Designing a minibinder for a DUF1064 domain-containing protein from Betaproteobacteria

Target sequence: MQISLFNHGGKGASLRRMQALGRKKQGELNGTELAYQKILEARMQAGELAWYKFEGIKLRLADKTFYSPDFAVMLANGEMEIHEVKGFMTDDANVKIKIAADMYPFRFFIVRAMPKKSGGGFSVQEV

Starting binder sequence: SRFAEDFNIKNMDPDELAKGFRKNMEELLEQQIELFGDDDTEEDEKQMDEMFDDFAEVVEKIEELRKKEKE

In silico complex, binder last:
Amino acid sequence: MQISLFNHGGKGASLRRMQALGRKKQGELNGTELAYQKILEARMQAGELAWYKFEGIKLRLADKTFYSPDFAVMLANGEMEIHEVKGFMTDDANVKIKIAADMYPFRFFIVRAMPKKSGGGFSVQEV
Amino acid sequence: SRFAEDFNIKNMDPDELAKGFRKNMEELLEQQIELFGDDDTEEDEKQMDEMFDDFAEVVEKIEELRKKEKE
Repeated sequence: MQISLFNHGGKGASLRRMQALGRKKQGELNGTELAYQKILEARMQAGELAWYKFEGIKLRLADKTFYSPDFAVMLANGEMEIHEVKGFMTDDANVKIKIAADMYPFRFFIVRAMPKKSGGGFSVQEV
Repeated sequence: SRFAEDFNIKNMDPDELAKGFRKNMEELLEQQIELFGDDDTEEDEKQMDEMFDDFAEVVEKIEELRKKEKE
């Protein structure tokens, strides 16, 4: 029955605080990732991709150390690619993709949103 | 969903897709064993099982395509 402007319990308050800082729930795409997903969707509609999934693959790098790239992508010919969208790429994520690219037989790409004065869009650079 | 319902599969060969998925899975497992050995912890196997659940949807779509080809 009570209505309160300030209501908190431990975990609930932390989640709202994260959302107020502009962070999304775990497993949700940020705006840059969402924009890139639309490009992947267009490539799928064009018949270039058979499948893609946000955080669809986990790669073991060491004991109890894993890397979950932004996108797992399967080409129409069945080849696997890993696409990492660099919006808030940390030093940790930058190290992990380089390690993964050396360890696994997939092609790894860093995807960067281009500035609007450069025409916008995304650049894709193989690691 | 972001794959099975939304992609144009008429230009894709279901048998080649199935071979590609199987090859990628086999290569991943072979690399895992080569790098970390065959007797990894149950926790690591659970992480791999979660990934293979995602592939299950693709396998189901491939099987649907194969059934349509027989009709």

All structures here are computed, and every gain, loss or tie is an estimate rather than a measurement.

1. What happens when the binder's glutamine 32 is changed to tyrosine and its phenylalanine 36 to valine? Predicted affinity falls, and the starting design stays. Phe36 lay against the target's Arg60, Leu61, Ala62 and Met103, while Gln32 only grazed Arg60 and Tyr104. Valine may cover that patch poorly, or tyrosine may crowd it, but the candidate cannot be placed reliably enough to tell.

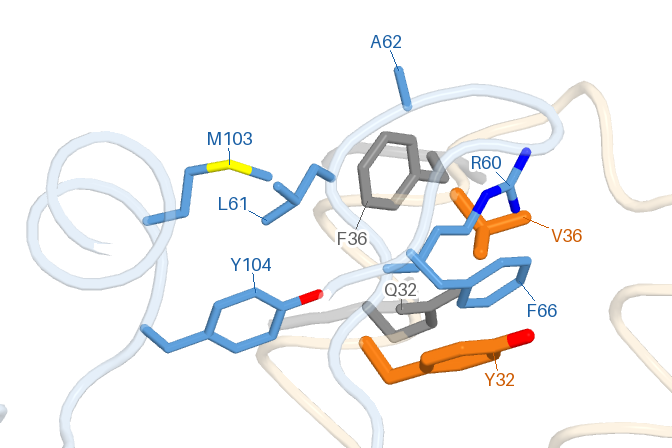
Phenylalanine 36 to valine and glutamine 32 to tyrosine near the target's Arg60, Met103 and Tyr104, with old side chains gray, new ones orange and target residues blue. In every panel, a dashed line is a polar contact in that particular model; a bond that most other predictions lack is treated as absent in the text.

2. Does changing the binder's arginine 2 to tyrosine make a difference? The predicted effect is neutral, so the change is not kept. Arg2, in the opening loop, touched the target's Tyr52 but also brought a positive charge near its Lys53. Tyrosine makes no lasting contact, and the binder shifts. Losing a useful contact and an unfavorable charge together may roughly cancel out.

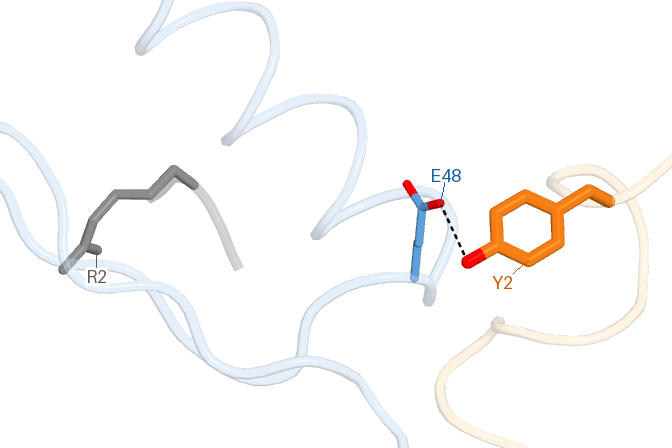
Arginine 2 to tyrosine, with the target's Glu48.

3. How does the binder fare with phenylalanine 7 changed to tyrosine and asparagine 24 to histidine? It outperforms the start in silico and becomes the best design so far. Tyr7 keeps the loop's contact with the target's Met44, adds Gln45, and hydrogen-bonds to Glu41, which phenylalanine could not do without a hydroxyl. In the first helix, His24 retains asparagine's bond to the target's Gly78 backbone, adds one to the Met80 backbone, and reaches Glu79 and Phe106. Both residues combine a ring with a polar group, and either could account for the gain.

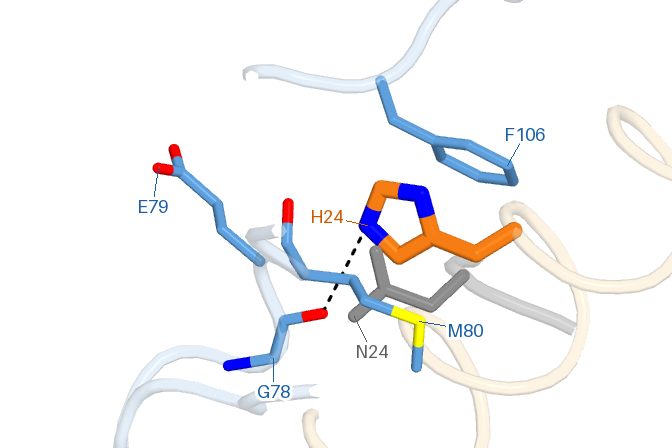
Asparagine 24 to histidine, with the target's Gly78, Glu79, Met80 and Phe106.

4. What follows from changing the binder's glutamate 27 to alanine and phenylalanine 36 to histidine? Predicted affinity rises, and both changes are carried forward. Ala27 settles against the target's Pro105, a nonpolar ring that glutamate only brushed. His36 keeps just Arg60 from phenylalanine's patch, but the binder repositions: its Leu35 now meets the target's Arg60 and Leu61, and its Lys23 forms a salt bridge with Glu79. The benefit may come from this new seating, even though some backbone hydrogen bonds are lost.

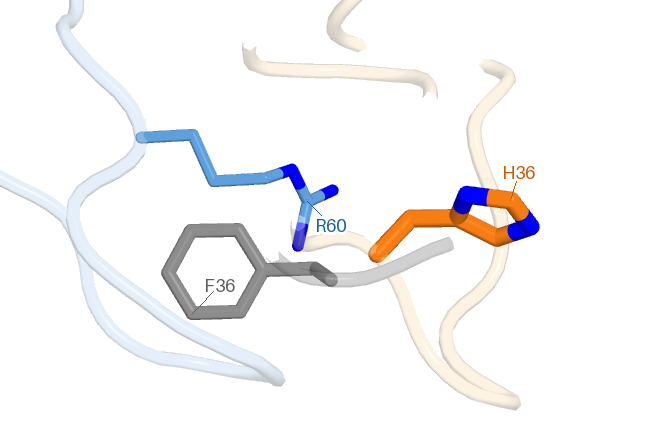
Phenylalanine 36 to histidine, with the target's Arg60.

5. What is the effect of changing the binder's leucine 35 to serine and aspartate 54 to tyrosine? The predicted effect is strongly negative, and neither change is kept. Leu35, at the end of the first helix, covered the target's Arg60, Leu61 and Ala62 and made a backbone hydrogen bond with Asp63. Serine retains only Arg60. In the second helix, Tyr54 touches the target's Met18 and Lys53 but gives up aspartate's Trp51 contact and salt bridge to Lys53. Losing both nonpolar cover and a charge pair probably explains the drop.

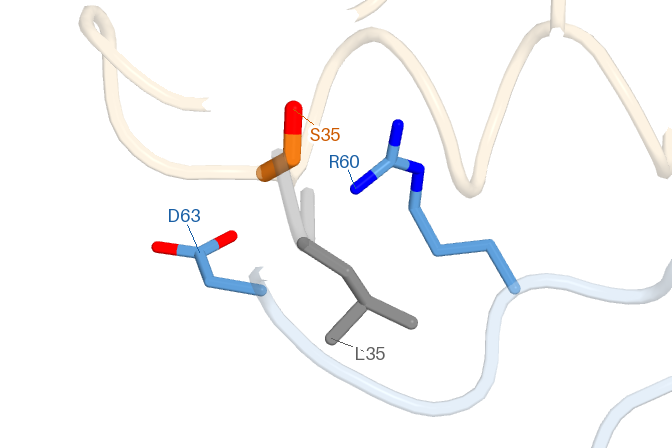
Leucine 35 to serine, with the target's Arg60 and Asp63.

6. Does it matter if the binder's arginine 2 is changed to serine? Predicted affinity is about the same, and arginine stays. In the best design so far, Arg2 only skims the target's Tyr52, and serine finds no stable partner. There seems to be little here for a shorter side chain to lose.

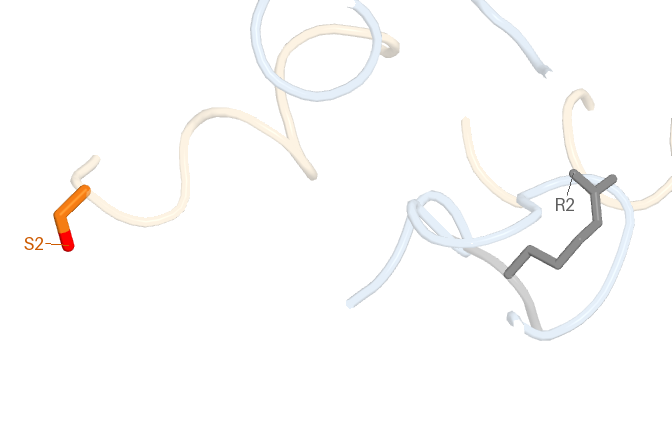
Arginine 2 to serine, with no target residue close enough to draw.

7. How does a candidate do with the binder's histidine 24 changed to glutamate and phenylalanine 55 to histidine? It underperforms badly in silico and is dropped. His24 bonded to the target's Met80 backbone and lay against Met80 and Phe106, while Phe55 rested on Met74. No dependable arrangement emerges for the new complex. Plausibly, glutamate is unwelcome near the target's Glu79, and histidine is too polar a partner for methionine.

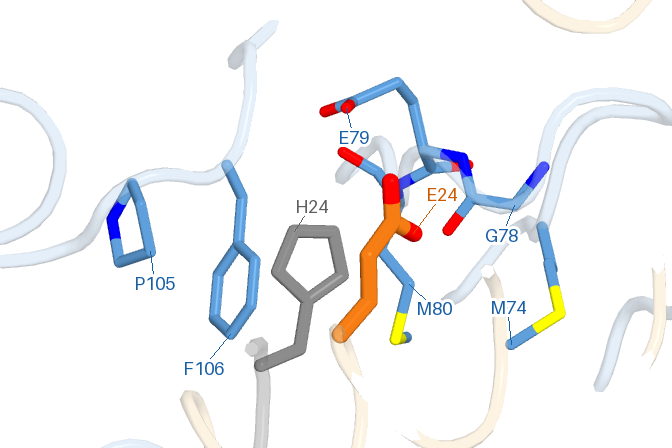
Histidine 24 to glutamate, with the target's Glu79, Met80 and Phe106.

8. What comes of changing the binder's leucine 28 to tyrosine and leucine 35 to phenylalanine? Predicted affinity falls, so both leucines remain. Tyr28 keeps the target's Ile57, Tyr104 and Phe106, and adds Leu59 and a hydrogen bond to the Lys58 backbone. Phe35, however, holds only Arg60, just as serine did. The binder moves, and salt bridges to the target's Glu79 and Arg60 break. Position 35 may need leucine's shape, although the bulkier Tyr28 could also cause the movement.

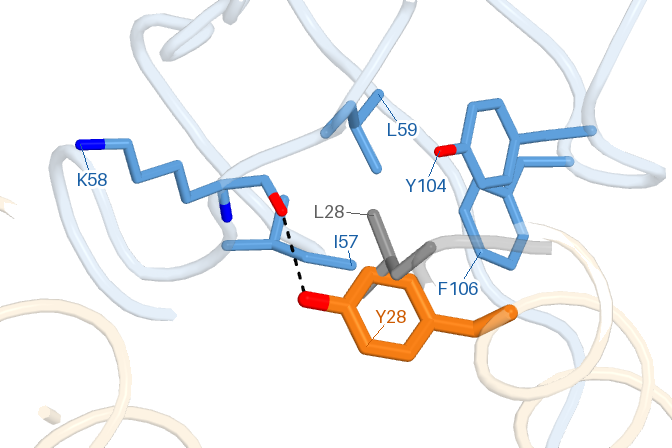
Leucine 28 to tyrosine, with the target's Ile57, Lys58, Leu59, Tyr104 and Phe106.

9. What if the binder's lysine 23 is changed to histidine, glutamine 31 to isoleucine and phenylalanine 55 to lysine? Predicted affinity falls sharply, and all three are discarded. His23 loses lysine's salt bridge to the target's Glu79 and its contact with Pro105. Ile31 lies against the target's Met103 and Tyr104, but its side chain cannot make glutamine's hydrogen bond to the Met103 backbone. Lys55 hardly reaches Met74, a nonpolar neighbor ill suited to a charge. Any of these losses could contribute.

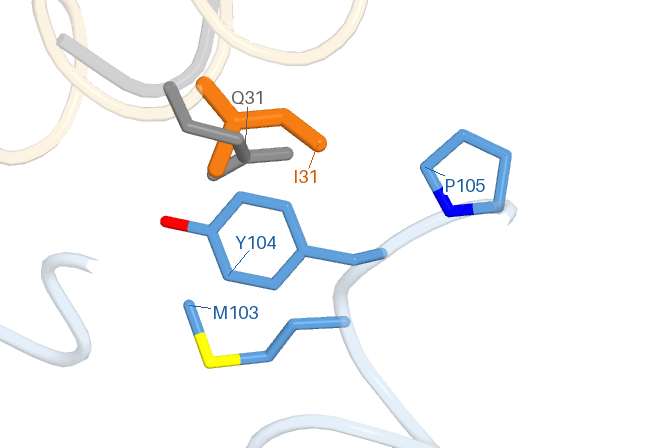
Glutamine 31 to isoleucine, with the target's Met103, Tyr104 and Pro105.

10. Where does changing the binder's leucine 17 to glutamine, histidine 36 to tyrosine and aspartate 38 to glutamate lead? The candidate ties in silico and is not adopted. Gln17, in the first helix, trades leucine's contact with the target's Ala50 for Asn77, Gly78 and a hydrogen bond to the Ala76 backbone. Tyr36 only grazes the target's Arg60 and Asp63. Glu38 loses the salt bridge to Lys64 and gains a backbone hydrogen bond to Asp63, whose like charge remains close. Gains and losses appear to balance.

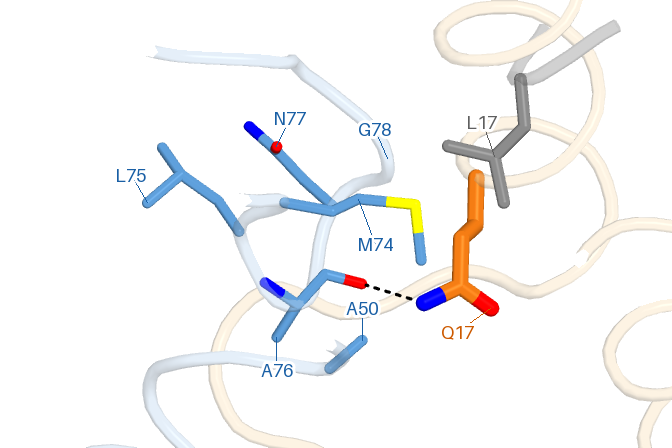
Leucine 17 to glutamine, with the target's Ala50, Ala76, Asn77 and Gly78.

11. How about changing the binder's leucine 17 to arginine and aspartate 44 to glutamate? The predicted effect is large and negative, leaving the best design so far in place. Arg17 exchanges the target's Ala50 for Asn77, as glutamine did, but without the hydrogen bond. Glu44, in the second helix, touches the target's Phe66 instead of pairing with Arg60. Charge is conserved there, yet the salt bridge is not, which suggests that length matters. The two changes cannot be weighed separately.

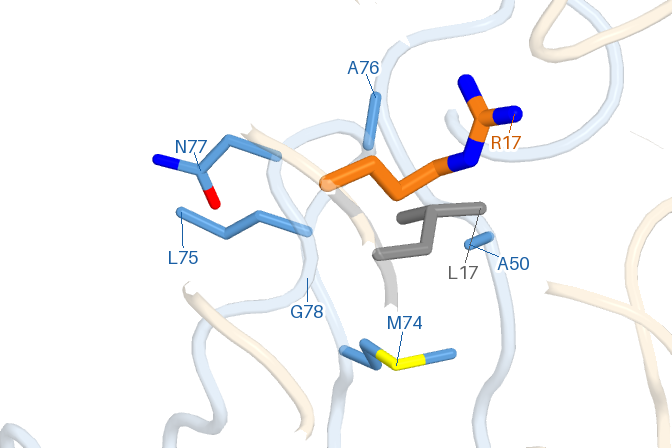
Leucine 17 to arginine, with the target's Ala50, Ala76 and Asn77.

12. What results from changing the binder's tyrosine 7 to threonine and leucine 17 to phenylalanine? This candidate underperforms in silico and is set aside. Thr7 loses the hydrogen bond to the target's Glu41 and the contacts with Met44 and Gln45. It has a hydroxyl but apparently lacks the reach. Phe17 keeps the target's Ala50 and swaps Ala76 for Met74 and Gly78, so position 7 is the likelier, though unproven, cause.

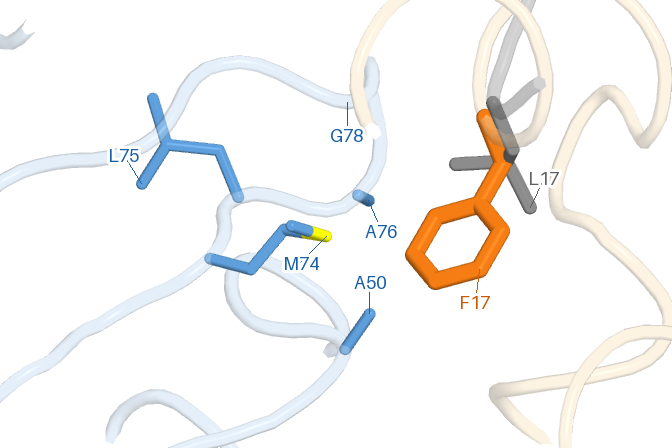
Leucine 17 to phenylalanine, with the target's Ala50, Met74, Ala76 and Gly78.

13. What does changing the binder's arginine 2 to phenylalanine do? Predicted affinity holds level, and the change is not retained. The ring finds no persistent contact to replace arginine's faint one with the target's Tyr52. With tyrosine and serine also neutral, this side chain seems to contribute little.

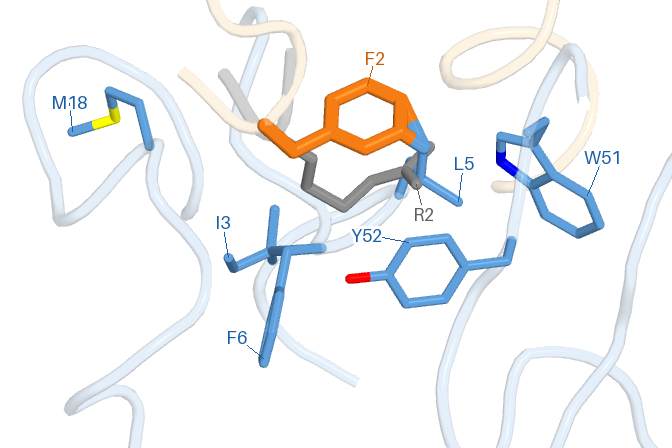
Arginine 2 to phenylalanine, with target residues including Met18, Trp51 and Tyr52.

14. How does the binder respond when aspartate 39 is changed to glycine and phenylalanine 55 to histidine? Predicted affinity falls steeply, and the candidate is dropped. Asp39, in the loop between the helices, formed a salt bridge with the target's Arg60 and touched Lys64, despite nearby Asp63. Glycine removes that charge and may loosen the loop, though the new complex is too uncertain to inspect. Every replacement of Phe55 has accompanied a large predicted loss, hinting that its contact with the target's Met74 matters, but none was made alone.

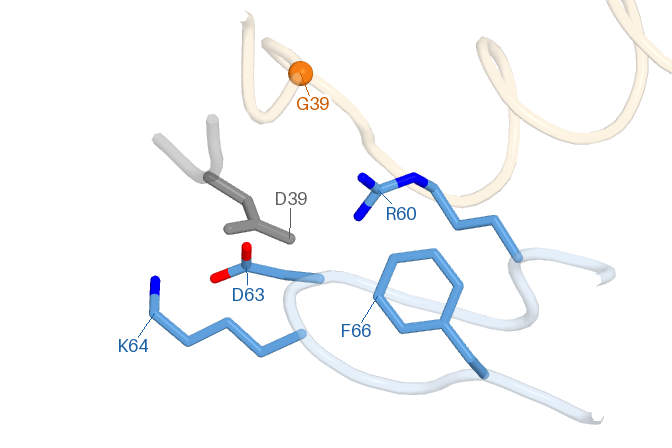
Aspartate 39 to glycine, with the target's Arg60, Asp63, Lys64 and Phe66.

15. What is the result of changing the binder's methionine 51 to leucine? The predicted effect is positive, making this the best design so far. From the second helix, Met51 touched the target's Ile57, whereas Leu51 touches both Ile57 and Trp51. Because the change stands alone, the gain belongs to it. The branched, less flexible side chain probably fits more snugly between these nonpolar residues.

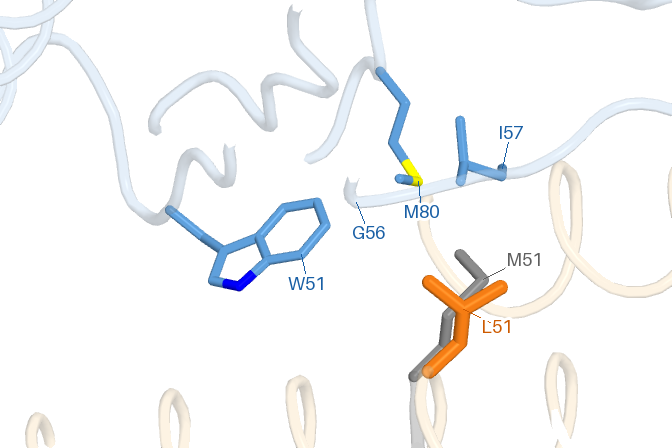
Methionine 51 to leucine, with the target's Trp51, Gly56, Ile57 and Met80.

16. What happens with the binder's glutamate 42 changed to lysine, valine 58 to threonine and arginine 66 to glutamine? The candidate outperforms the best design so far in silico, and all three changes carry forward. Positions 42 and 66 make no sustained target contact before or after, and Thr58 only brushes the target's Ala50 and Trp51, where valine sat against Trp51. These contacts do not explain the gain. Elsewhere, the binder's Ser1 picks up the target's Met44 and hydrogen bonds to the Tyr52 backbone, while its His24 loses the bond to Met80.

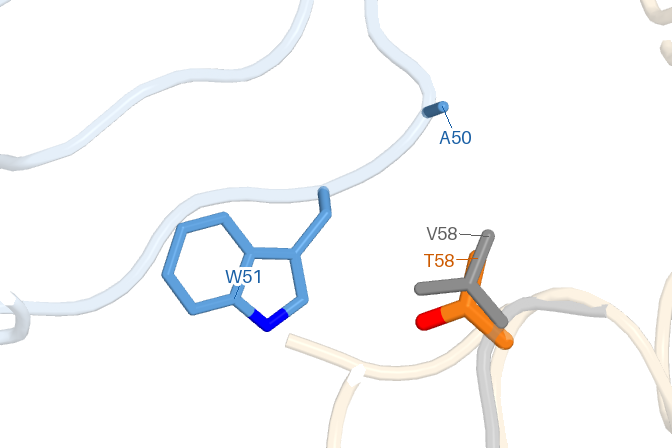
Valine 58 to threonine, with the target's Ala50 and Trp51.

17. What is the outcome of changing the binder's phenylalanine 3 to proline and aspartate 54 to serine? Predicted affinity falls, so neither is kept. Pro3 loses the ring's contacts with the target's Met44 and Ala50, and the binder's nearby Ser1 lets go of Met44 and Tyr52. Ser54 hydrogen-bonds to the target's Trp51 but cannot form the salt bridge to Lys53. A detached opening loop, the missing charge or both may be responsible.

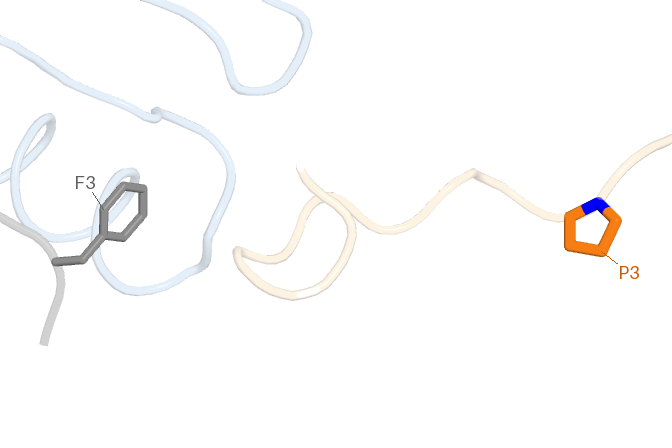
Phenylalanine 3 to proline, with no target residue close enough to draw.

The best design overall is candidate 16, which far outperforms the start in silico and has a confidently predicted interface. It carries Tyr7, His24, Ala27, His36, Lys42, Leu51, Thr58 and Gln66.

Final binder sequence: SRFAEDYNIKNMDPDELAKGFRKHMEALLEQQIELHGDDDTKEDEKQMDELFDDFAETVEKIEELQKKEKE

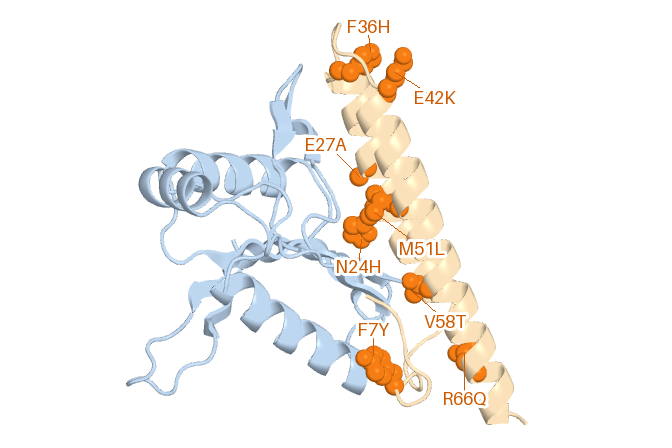
The final complex, with the target pale blue, the binder pale orange and side chains that differ from the start as orange spheres.

What does this target want from a binder? Most changes came in groups, so much of the answer is inference. In the binder's opening loop, the predictions favor rings against the target's Met44: Phe3, and Tyr7 with its hydroxyl reaching Glu41. Along the first helix, they favor His24 by the target's Met80 and Phe106, small Ala27 against Pro105, Leu28 by Ile57 and Tyr104, and Leu35 over Arg60 to Ala62. In the second helix, they favor nonpolar residues, with Leu51 between the target's Trp51 and Ile57, and Phe55 on Met74.

Around these contacts, the models favor matched polar groups: the binder's Lys23 with the target's Glu79, Gln31 with the Met103 backbone, Asp39 and Asp44 with Arg60, and Asp54 with Lys53. Position 2 tolerates varied side chains. The predictions argue against polar or charged residues at 55, small ones at 3 and 7, serine or phenylalanine at 35, and replacing the aspartates that pair with the target's Arg60 and Lys53, even with glutamate at 44.